# A nanobody against a short chain dehydrogenase

The starting design is a 114-residue nanobody that sits across a helix and a strand of a short chain dehydrogenase from Hyphomicrobiales.

Target sequence: MNRSKPDVALVTGASFGIGLATAKALLNAGYRVFGTNRRANFQNLEGITMLPCDVTDEASVTRLVETVLTEAGSIDLLVNNAARNFAPRSQRS

Starting design: QVQLVETGGGLVQPGGSLRLSCTASGFTSSIELMTWYRQAPGKQRELVAVILIRSGVTNYTDSVRGRFTISRDNTKNMVYLQMNSLKPEDTAVYYCNVGDPKSWGQGTQVTVSS

Here is the predicted structure of the unmutated complex.
């Protein structure tokens, strides 16, 4: 059981549509959920911690990952809904 | 670690149906979410459908809502995407994923001829 650290989900493009719906469903399933859009300012949206990310900017993506790791210690699930070049770092080298 | 195999793609006429299958193996426990993505030629990979395993909650991108159904079978290591009323714009390679950015299968090609 991993009760000492809750499972952490990151959903990119989480402001509306399937991204938002998925983020909310993960919250209801007990995840700590971070979401992104370009204009977020670290606000809480219905339990989702919203972080800014421009997925076309590698520095922004790096900063996003660093922020989530600092805040929550891990990223256990990634749902990549942003329609940009955001690719998992080790997936395709 | 996690291995994903997508099957069930093929060539189909507009208005036709296909059922894709995703088998996940090599995981240690608790697959909590399964997703389908697709990537059309010259386009970026897009999220199509999501199922949360324990609750059964499903979500779809707008362009497939009402036509595609994500489901899973009793074994919990297999997920399906039932695709009905197929259109040429559904032509893509379809991939499943368990929320792990490091684990992707080869995908399965769906071609809907106009």
């Amino acid at each position: 059981m991993n009760r000492s650290k809750p499972d952490v989900a990151l959903v990119t493009g989480a402001s509306f549509g399937i991204g938002l719906a998925t983020a909310k469903a993960l919250l209801n399933a007990g995840y700590r959920v971070f979401g992104t859009n370009r204009r977020a300012n670290f606000q809480n949206l219905e339990g989702i911690t919203m972080l800014p990310c421009d997925v076309t900017d590698e520095a922004s993506v790096t900063r996003l990952v660093e922020t989530v790791l600092t805040e929550a210690g891990s990223i256990d699930l990634l749902v990549n809904n942003a329609a940009r070049n955001f690719a998992p770092r080790s997936q395709r080298s | 670690q996690v291995q994903l195999v997508e099957t069930g793609g093929g060539l189909v006429q507009p208005g036709g149906s296909l059922r894709l299958s995703c088998t996940a193996s090599g995981f240690t426990s608790s697959i909590e979410l399964m997703t389908w993505y697709r990537q059309a030629p010259g386009k970026q990979r897009e999220l199509v459908a999501v199922i949360l395993i324990r609750s059964g909650v499903t979500n779809y991108t707008d362009s497939v809502r009402g036509r595609f159904t994500i489901s899973r079978d009793n074994t919990k290591n297999m997920v399906y995407l039932q695709m009905n009323s197929l259109k040429p714009e559904d032509t893509a390679v379809y991939y499943c994923n368990v929320g792990d950015p490091k684990s992707w299968g080869q995908g399965t090609q769906v071609t809907v001829s106009s």

Numbering runs sequentially along each chain, not by an antibody scheme. All structures and shifts in binding described here are computed, not measured.

The binder's CDR2 covers the target helix from I18 to L26. CDR1 and CDR3 meet the target strand at L77 and L78. In the framework, Y37 hydrogen-bonds to the backbone of target N80, L47 rests on target I18, V79 and N81, and Q44 reaches target R84. Each candidate changes the running best, initially this design.

## CDR3 and the helix face

Candidate 1 changes S to E at position 103, a CDR3 site with no lasting target contact. Binding is presumably maintained, and the running best stands. The glutamate also finds no partner.

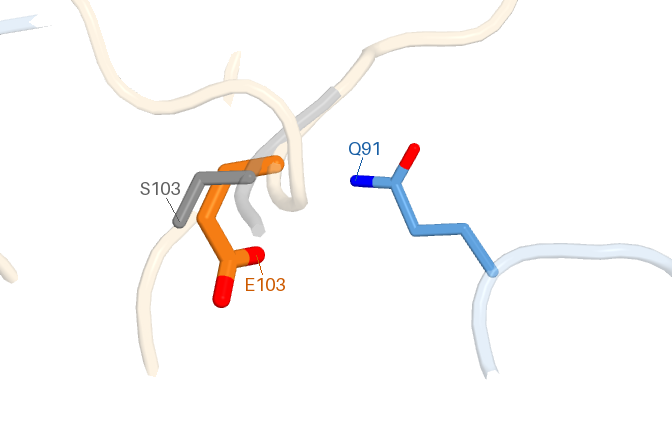
S to E at position 103 near target Q91, with old side chains gray, new ones orange and target residues blue. In every panel, a dashed line is a polar contact in that particular model; the text goes by what most predictions agree on, which may be fewer bonds.

Candidate 2 changes R to K at 54, N to Q at 59, G to E at 99 and K to N at 102. N59 lies against target I18 and A21, G99 forms a backbone hydrogen bond with target L78, and the others lack steady contacts. Predicted binding is greatly weakened. No reliable pose emerges, and disturbed backbone pairing is one possible cause.

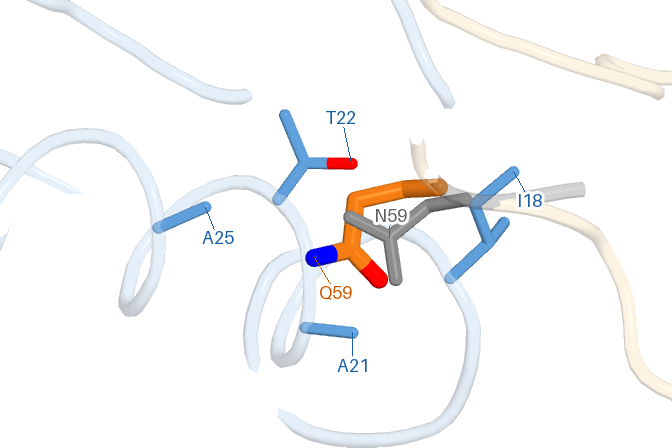
N to Q at position 59, with target I18, A21, T22 and A25.

Candidate 3 changes L to Y at 52, N to F at 59, G to D at 99 and P to E at 101. L52 covers target A25 and L26 beside N59, while G99 and P101 meet target L78. The binder is predicted to fall far below the running best. Its placement is uncertain; aromatic rings may crowd the helix, but the strand contacts change too.

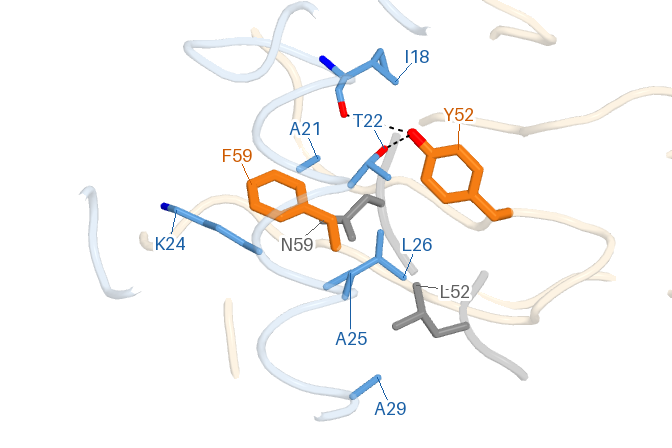
N to F at 59 and L to Y at 52, along target I18 to A29.

Candidate 4 changes L to A at 33, G to P at 99, P to S at 101 and K to N at 102. CDR1's L33 rests on target L77, next to where G99 and P101 meet L78. The modelled hold is much looser, with no dependable pose. Proline lacks a backbone NH and alanine offers little hydrophobic surface, so either could undermine the strand contact.

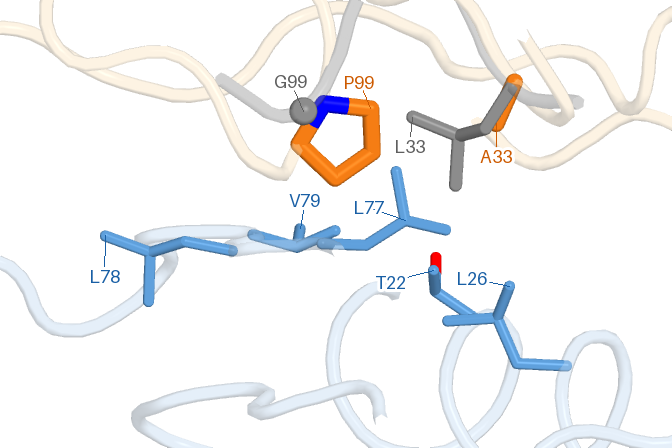
G to P at 99 and L to A at 33, overlaid on the earlier pose near target L77 to V79.

Candidate 5 changes E to G at 32, V to E at 50, N to D at 59 and S to R at 103. E32 grazes target Y31, while V50 and N59 cover target I18, A21 and T22. Binding is presumably much reduced, and the binder has no clear placement. Two acids against a largely nonpolar helix face may be costly to bury.

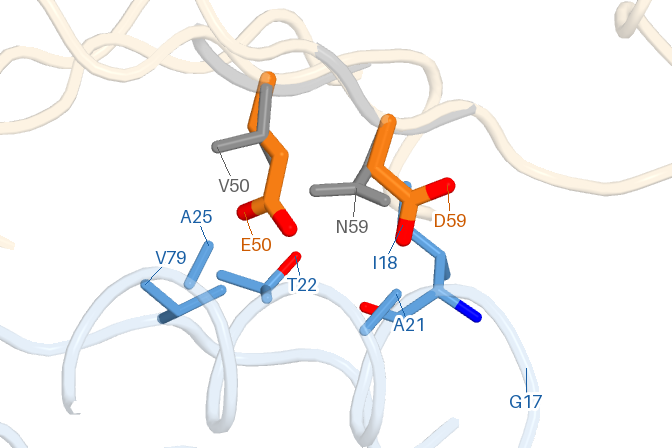
N to D at 59 and V to E at 50, overlaid on the earlier pose near target I18, A21 and T22.

Candidate 6 changes L to I at 33, L to W at 52, V to L at 98 and G to R at 99. L33 touches target L77 and V98 skims it; L52 meets the helix and G99 the strand. Predicted binding weakens sharply. The pose is unresolved, perhaps because tryptophan and arginine need more room than these sites offer.

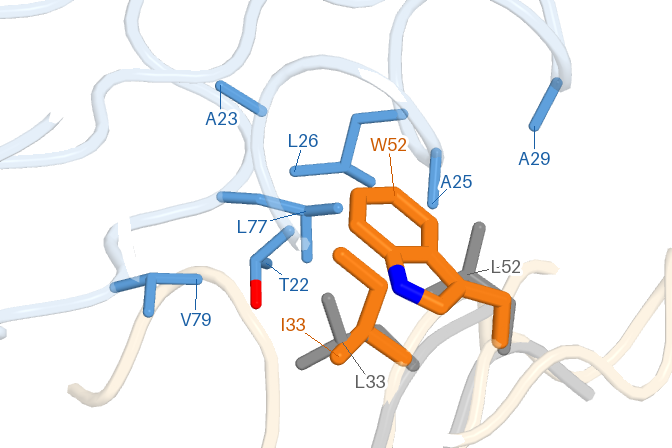
L to W at 52 and L to I at 33, overlaid on the earlier pose near target A25, L26 and L77.

## The strand edge and its surroundings

Candidate 7 changes S to G at position 103, where serine has no steady partner. The binder is predicted to underperform the running best. Glycine makes no contact either, so contacts do not explain the loss; added loop flexibility might.

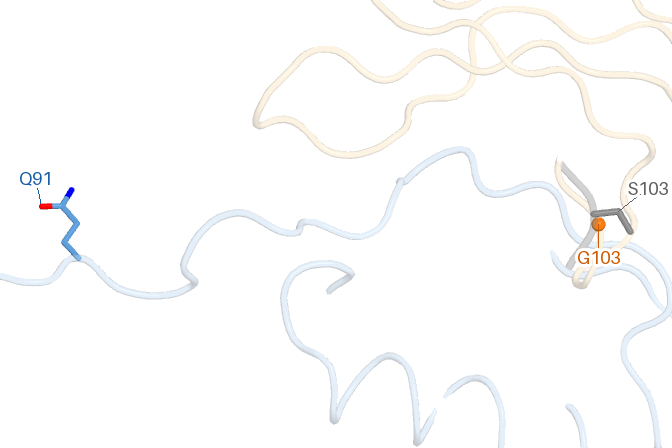
S to G at position 103, near target Q91.

Candidate 8 changes E to D at 32, L to S at 33, G to D at 99 and P to D at 101. The old residues touch target Y31, L77 and L78. The computed hold is far looser, without a credible pose. Surrounding the strand's leucines with polar groups may contribute.

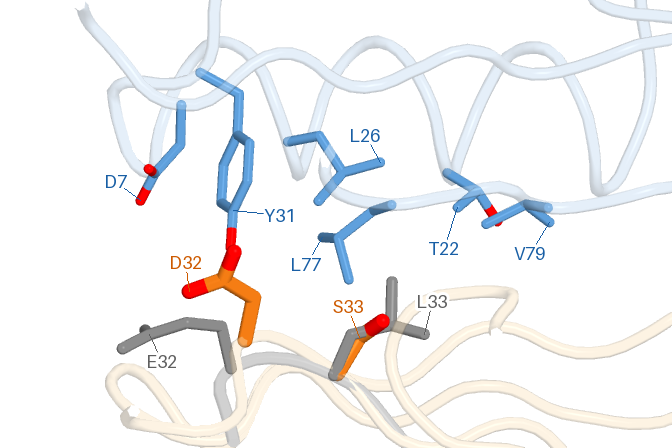
E to D at 32 and L to S at 33, overlaid on the earlier pose near target Y31, L77 and V79.

Candidate 9 changes R to G at 54, N to G at 59, G to N at 99 and S to T at 103. Of these, only N59 on the helix and G99 on the strand have steady contacts. Binding is presumably far weaker. The model cannot place the binder confidently, and either site could be responsible.

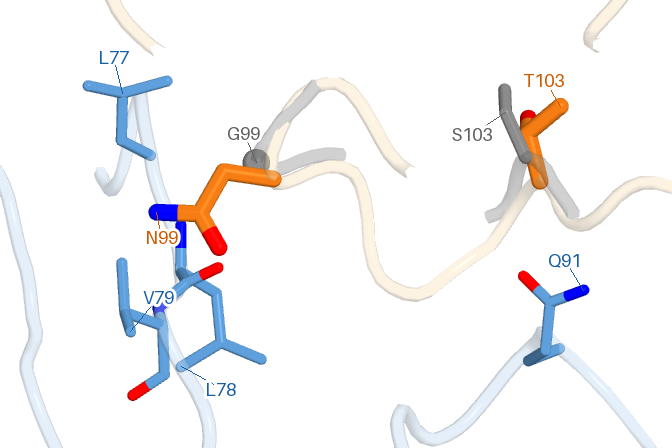
G to N at 99 and S to T at 103, overlaid on the earlier pose near target L77 to V79 and Q91.

Candidate 10 changes only G to D at position 99, the backbone partner of target L78. Predicted binding is severely weakened, with no reliable pose, so this change suffices alone. The close approach of the backbones probably leaves little room for a side chain, which fits the other candidates that replace G99.

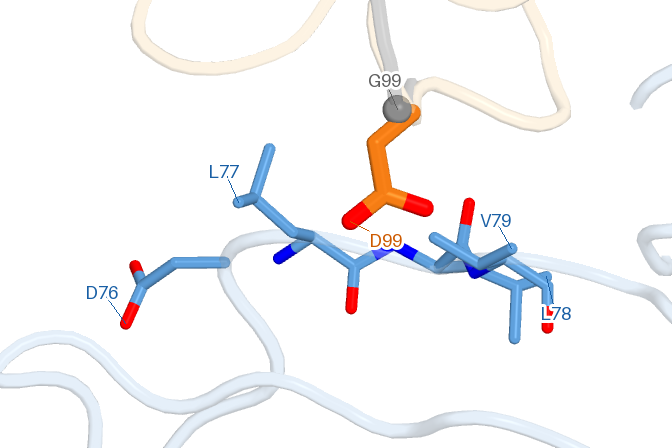
G to D at position 99, overlaid on the earlier pose beside target D76 to V79.

Candidate 11 changes L to I at 33, L to N at 52, N to Y at 59 and S to T at 103. L33 contacts target L77, while L52 and N59 line the helix. The binder is predicted to trail the running best badly. Its pose is uncertain despite retaining G99; lost hydrophobic cover at 52 or crowding at 59 could be why.

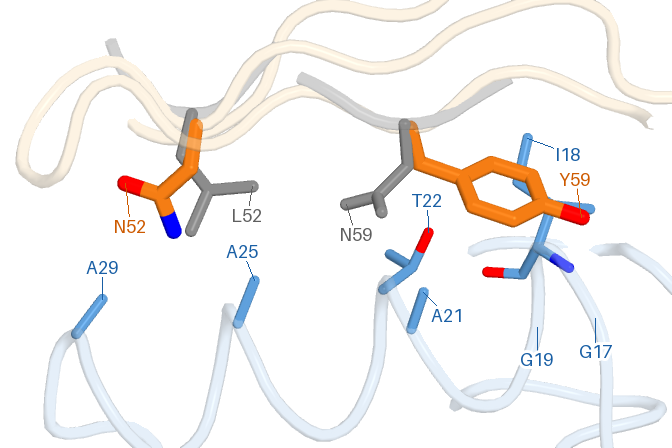
N to Y at 59 and L to N at 52, overlaid on the earlier pose along target G17 to A29.

## The loops around the rim

Candidate 12 changes S to N at position 103, again replacing the serine that lacks a partner. The predicted hold is tighter, and this becomes the running best. Asparagine gains no steady contact, so any benefit is probably indirect.

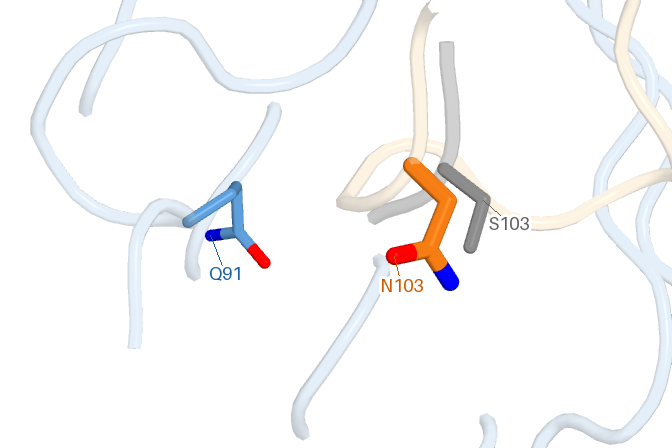
S to N at position 103, near target Q91.

Candidate 13 changes I to D at position 31, a CDR1 site without lasting target contact. Binding is presumably enhanced, and the change is carried forward with N103. Aspartate stays clear of the target, while L33 loses target L26 and V79, and V50 loses target T22. The contacts do not account for the gain.

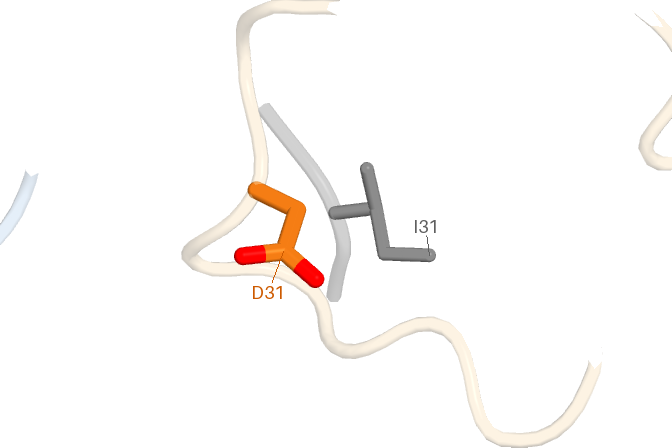
I to D at position 31, with no target residue close enough to draw.

Candidate 14 changes S to A at 30, L to W at 52, G to L at 99 and K to G at 102. S30 brushes target Y31, L52 and G99 meet helix and strand, and K102 by now touches target A87 and hydrogen-bonds to the P88 backbone. Predicted binding drops steeply, leaving no trustworthy pose. Replacing G99 is again a likely cause, though not isolated.

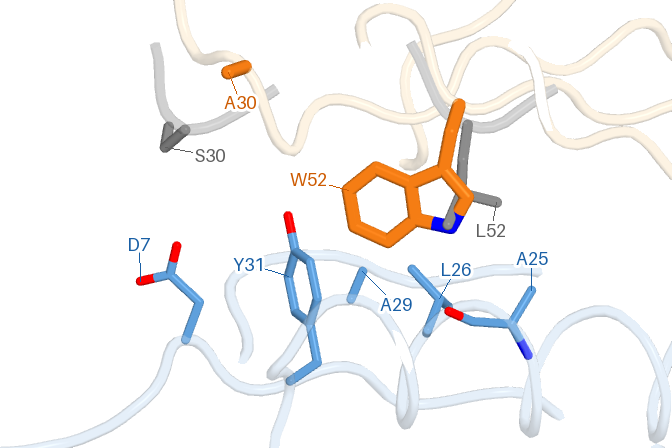
L to W at 52 and S to A at 30, overlaid on the earlier pose near target A25, L26 and Y31.

## CDR2 and the strand partners

Candidate 15 changes L to I at 52, S to N at 55, N to T at 59 and P to D at 101. L52 covers target A25 and L26, S55 has no steady partner, N59 touches target A21, and P101 touches target L78 and A87. The binder is predicted to outperform the running best and replaces it.

The pose shifts, with I52 keeping the same helix contacts. N55 hydrogen-bonds to the target A25 backbone and rests on A29. T59 keeps target A21 and bonds to T22, while D101 keeps target L78 and bonds to N80. E32 gains target L77 and a hydrogen bond to Y31, and L33 regains target V79. R45 and K102 lose their bonds to target N85 and P88. Compact side chains that add hydrogen bonds while preserving packing plausibly help, but none can be credited alone.

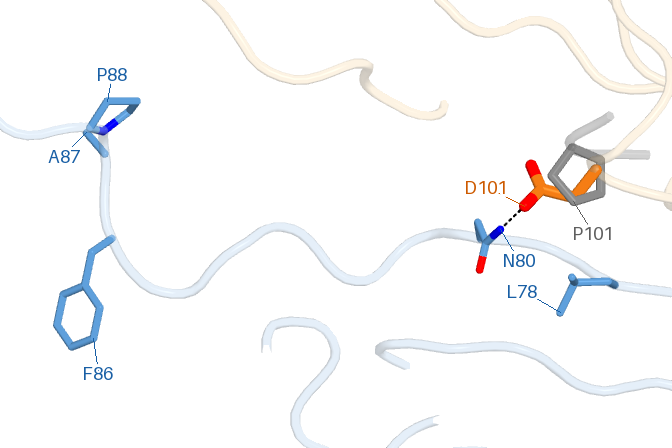
P to D at position 101, with target L78, N80, F86, A87 and P88.

Candidate 16 changes T to I at position 58, a CDR2 site with no steady contact. The modelled hold is about as it was, and the change is not kept. Isoleucine likewise finds no partner. N55 gains a hydrogen bond to target N28 while D101 loses its bond to N80, possibly an even trade.

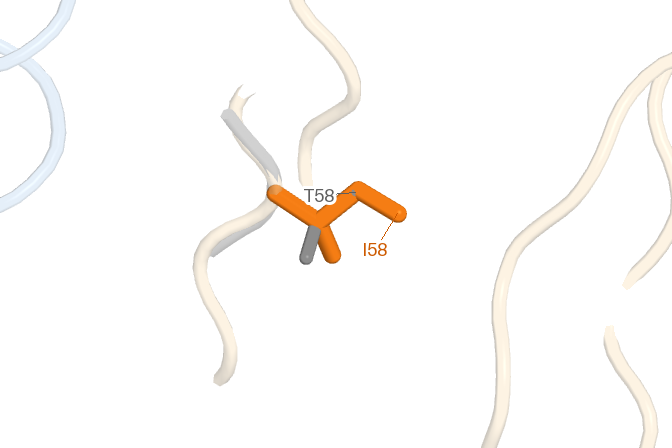
T to I at position 58, with no target residue close enough to draw.

Candidate 17 changes S to F at 29, R to S at 54, G to L at 99 and D to S at 101. S29 skims target D76 and L77. R54 now lies against target A29 and Y31, hydrogen-bonding to Y31 and the P6 and A29 backbones, while G99 and D101 engage target L78 and N80. Binding is presumably greatly reduced, with no settled pose. Serine probably cannot span the arginine's contacts, though losing G99 may be enough.

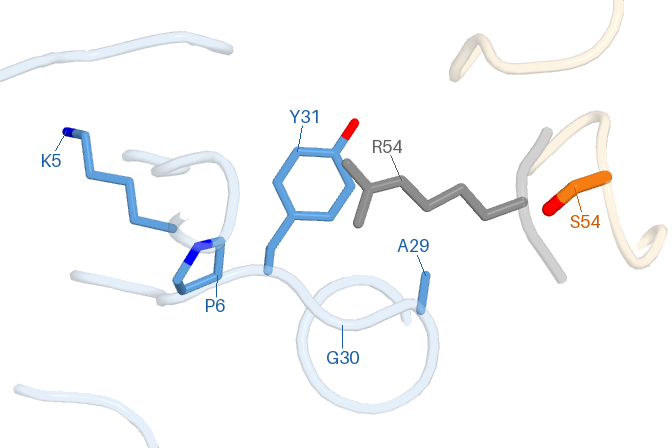
R to S at position 54, with target K5, P6, A29, G30 and Y31.

## What the target asks of a binder

The best design is candidate 15, carrying D31, I52, N55, T59, D101 and N103. It is predicted to bind far better than the start, with a confidently modelled interface.

Its sequence: QVQLVETGGGLVQPGGSLRLSCTASGFTSSDELMTWYRQAPGKQRELVAVIIIRNGVTTYTDSVRGRFTISRDNTKNMVYLQMNSLKPEDTAVYYCNVGDDKNWGQGTQVTVSS

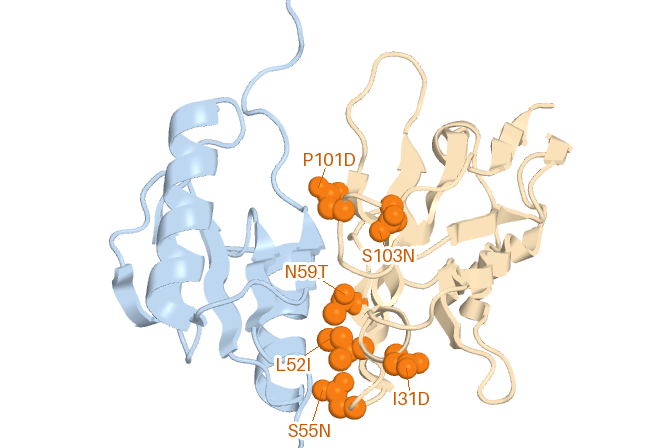
The final complex, with the target pale blue, the binder pale orange and side chains that differ from the start as orange spheres.

At the target strand, the predictions favor glycine at binder position 99, pairing with the L78 backbone. Beside it, L33 covers target L77 and V79, and Y37 and D101 hydrogen-bond to target N80.

Along the target helix, they favor aliphatic packing from L47, V50 and I52, with small hydrogen-bonding residues at 55 and 59. At the rim, R54 and E32 engage target P6 and Y31. D31 and N103 each improve predicted binding without steady contact.

The predictions argue against glycine at 103 and any side chain tried at 99, although only aspartate is tested alone there. Aromatics at 52 or 59, acids at 50 or 59 and replacements of L33 also look risky, but that evidence comes only from combined changes.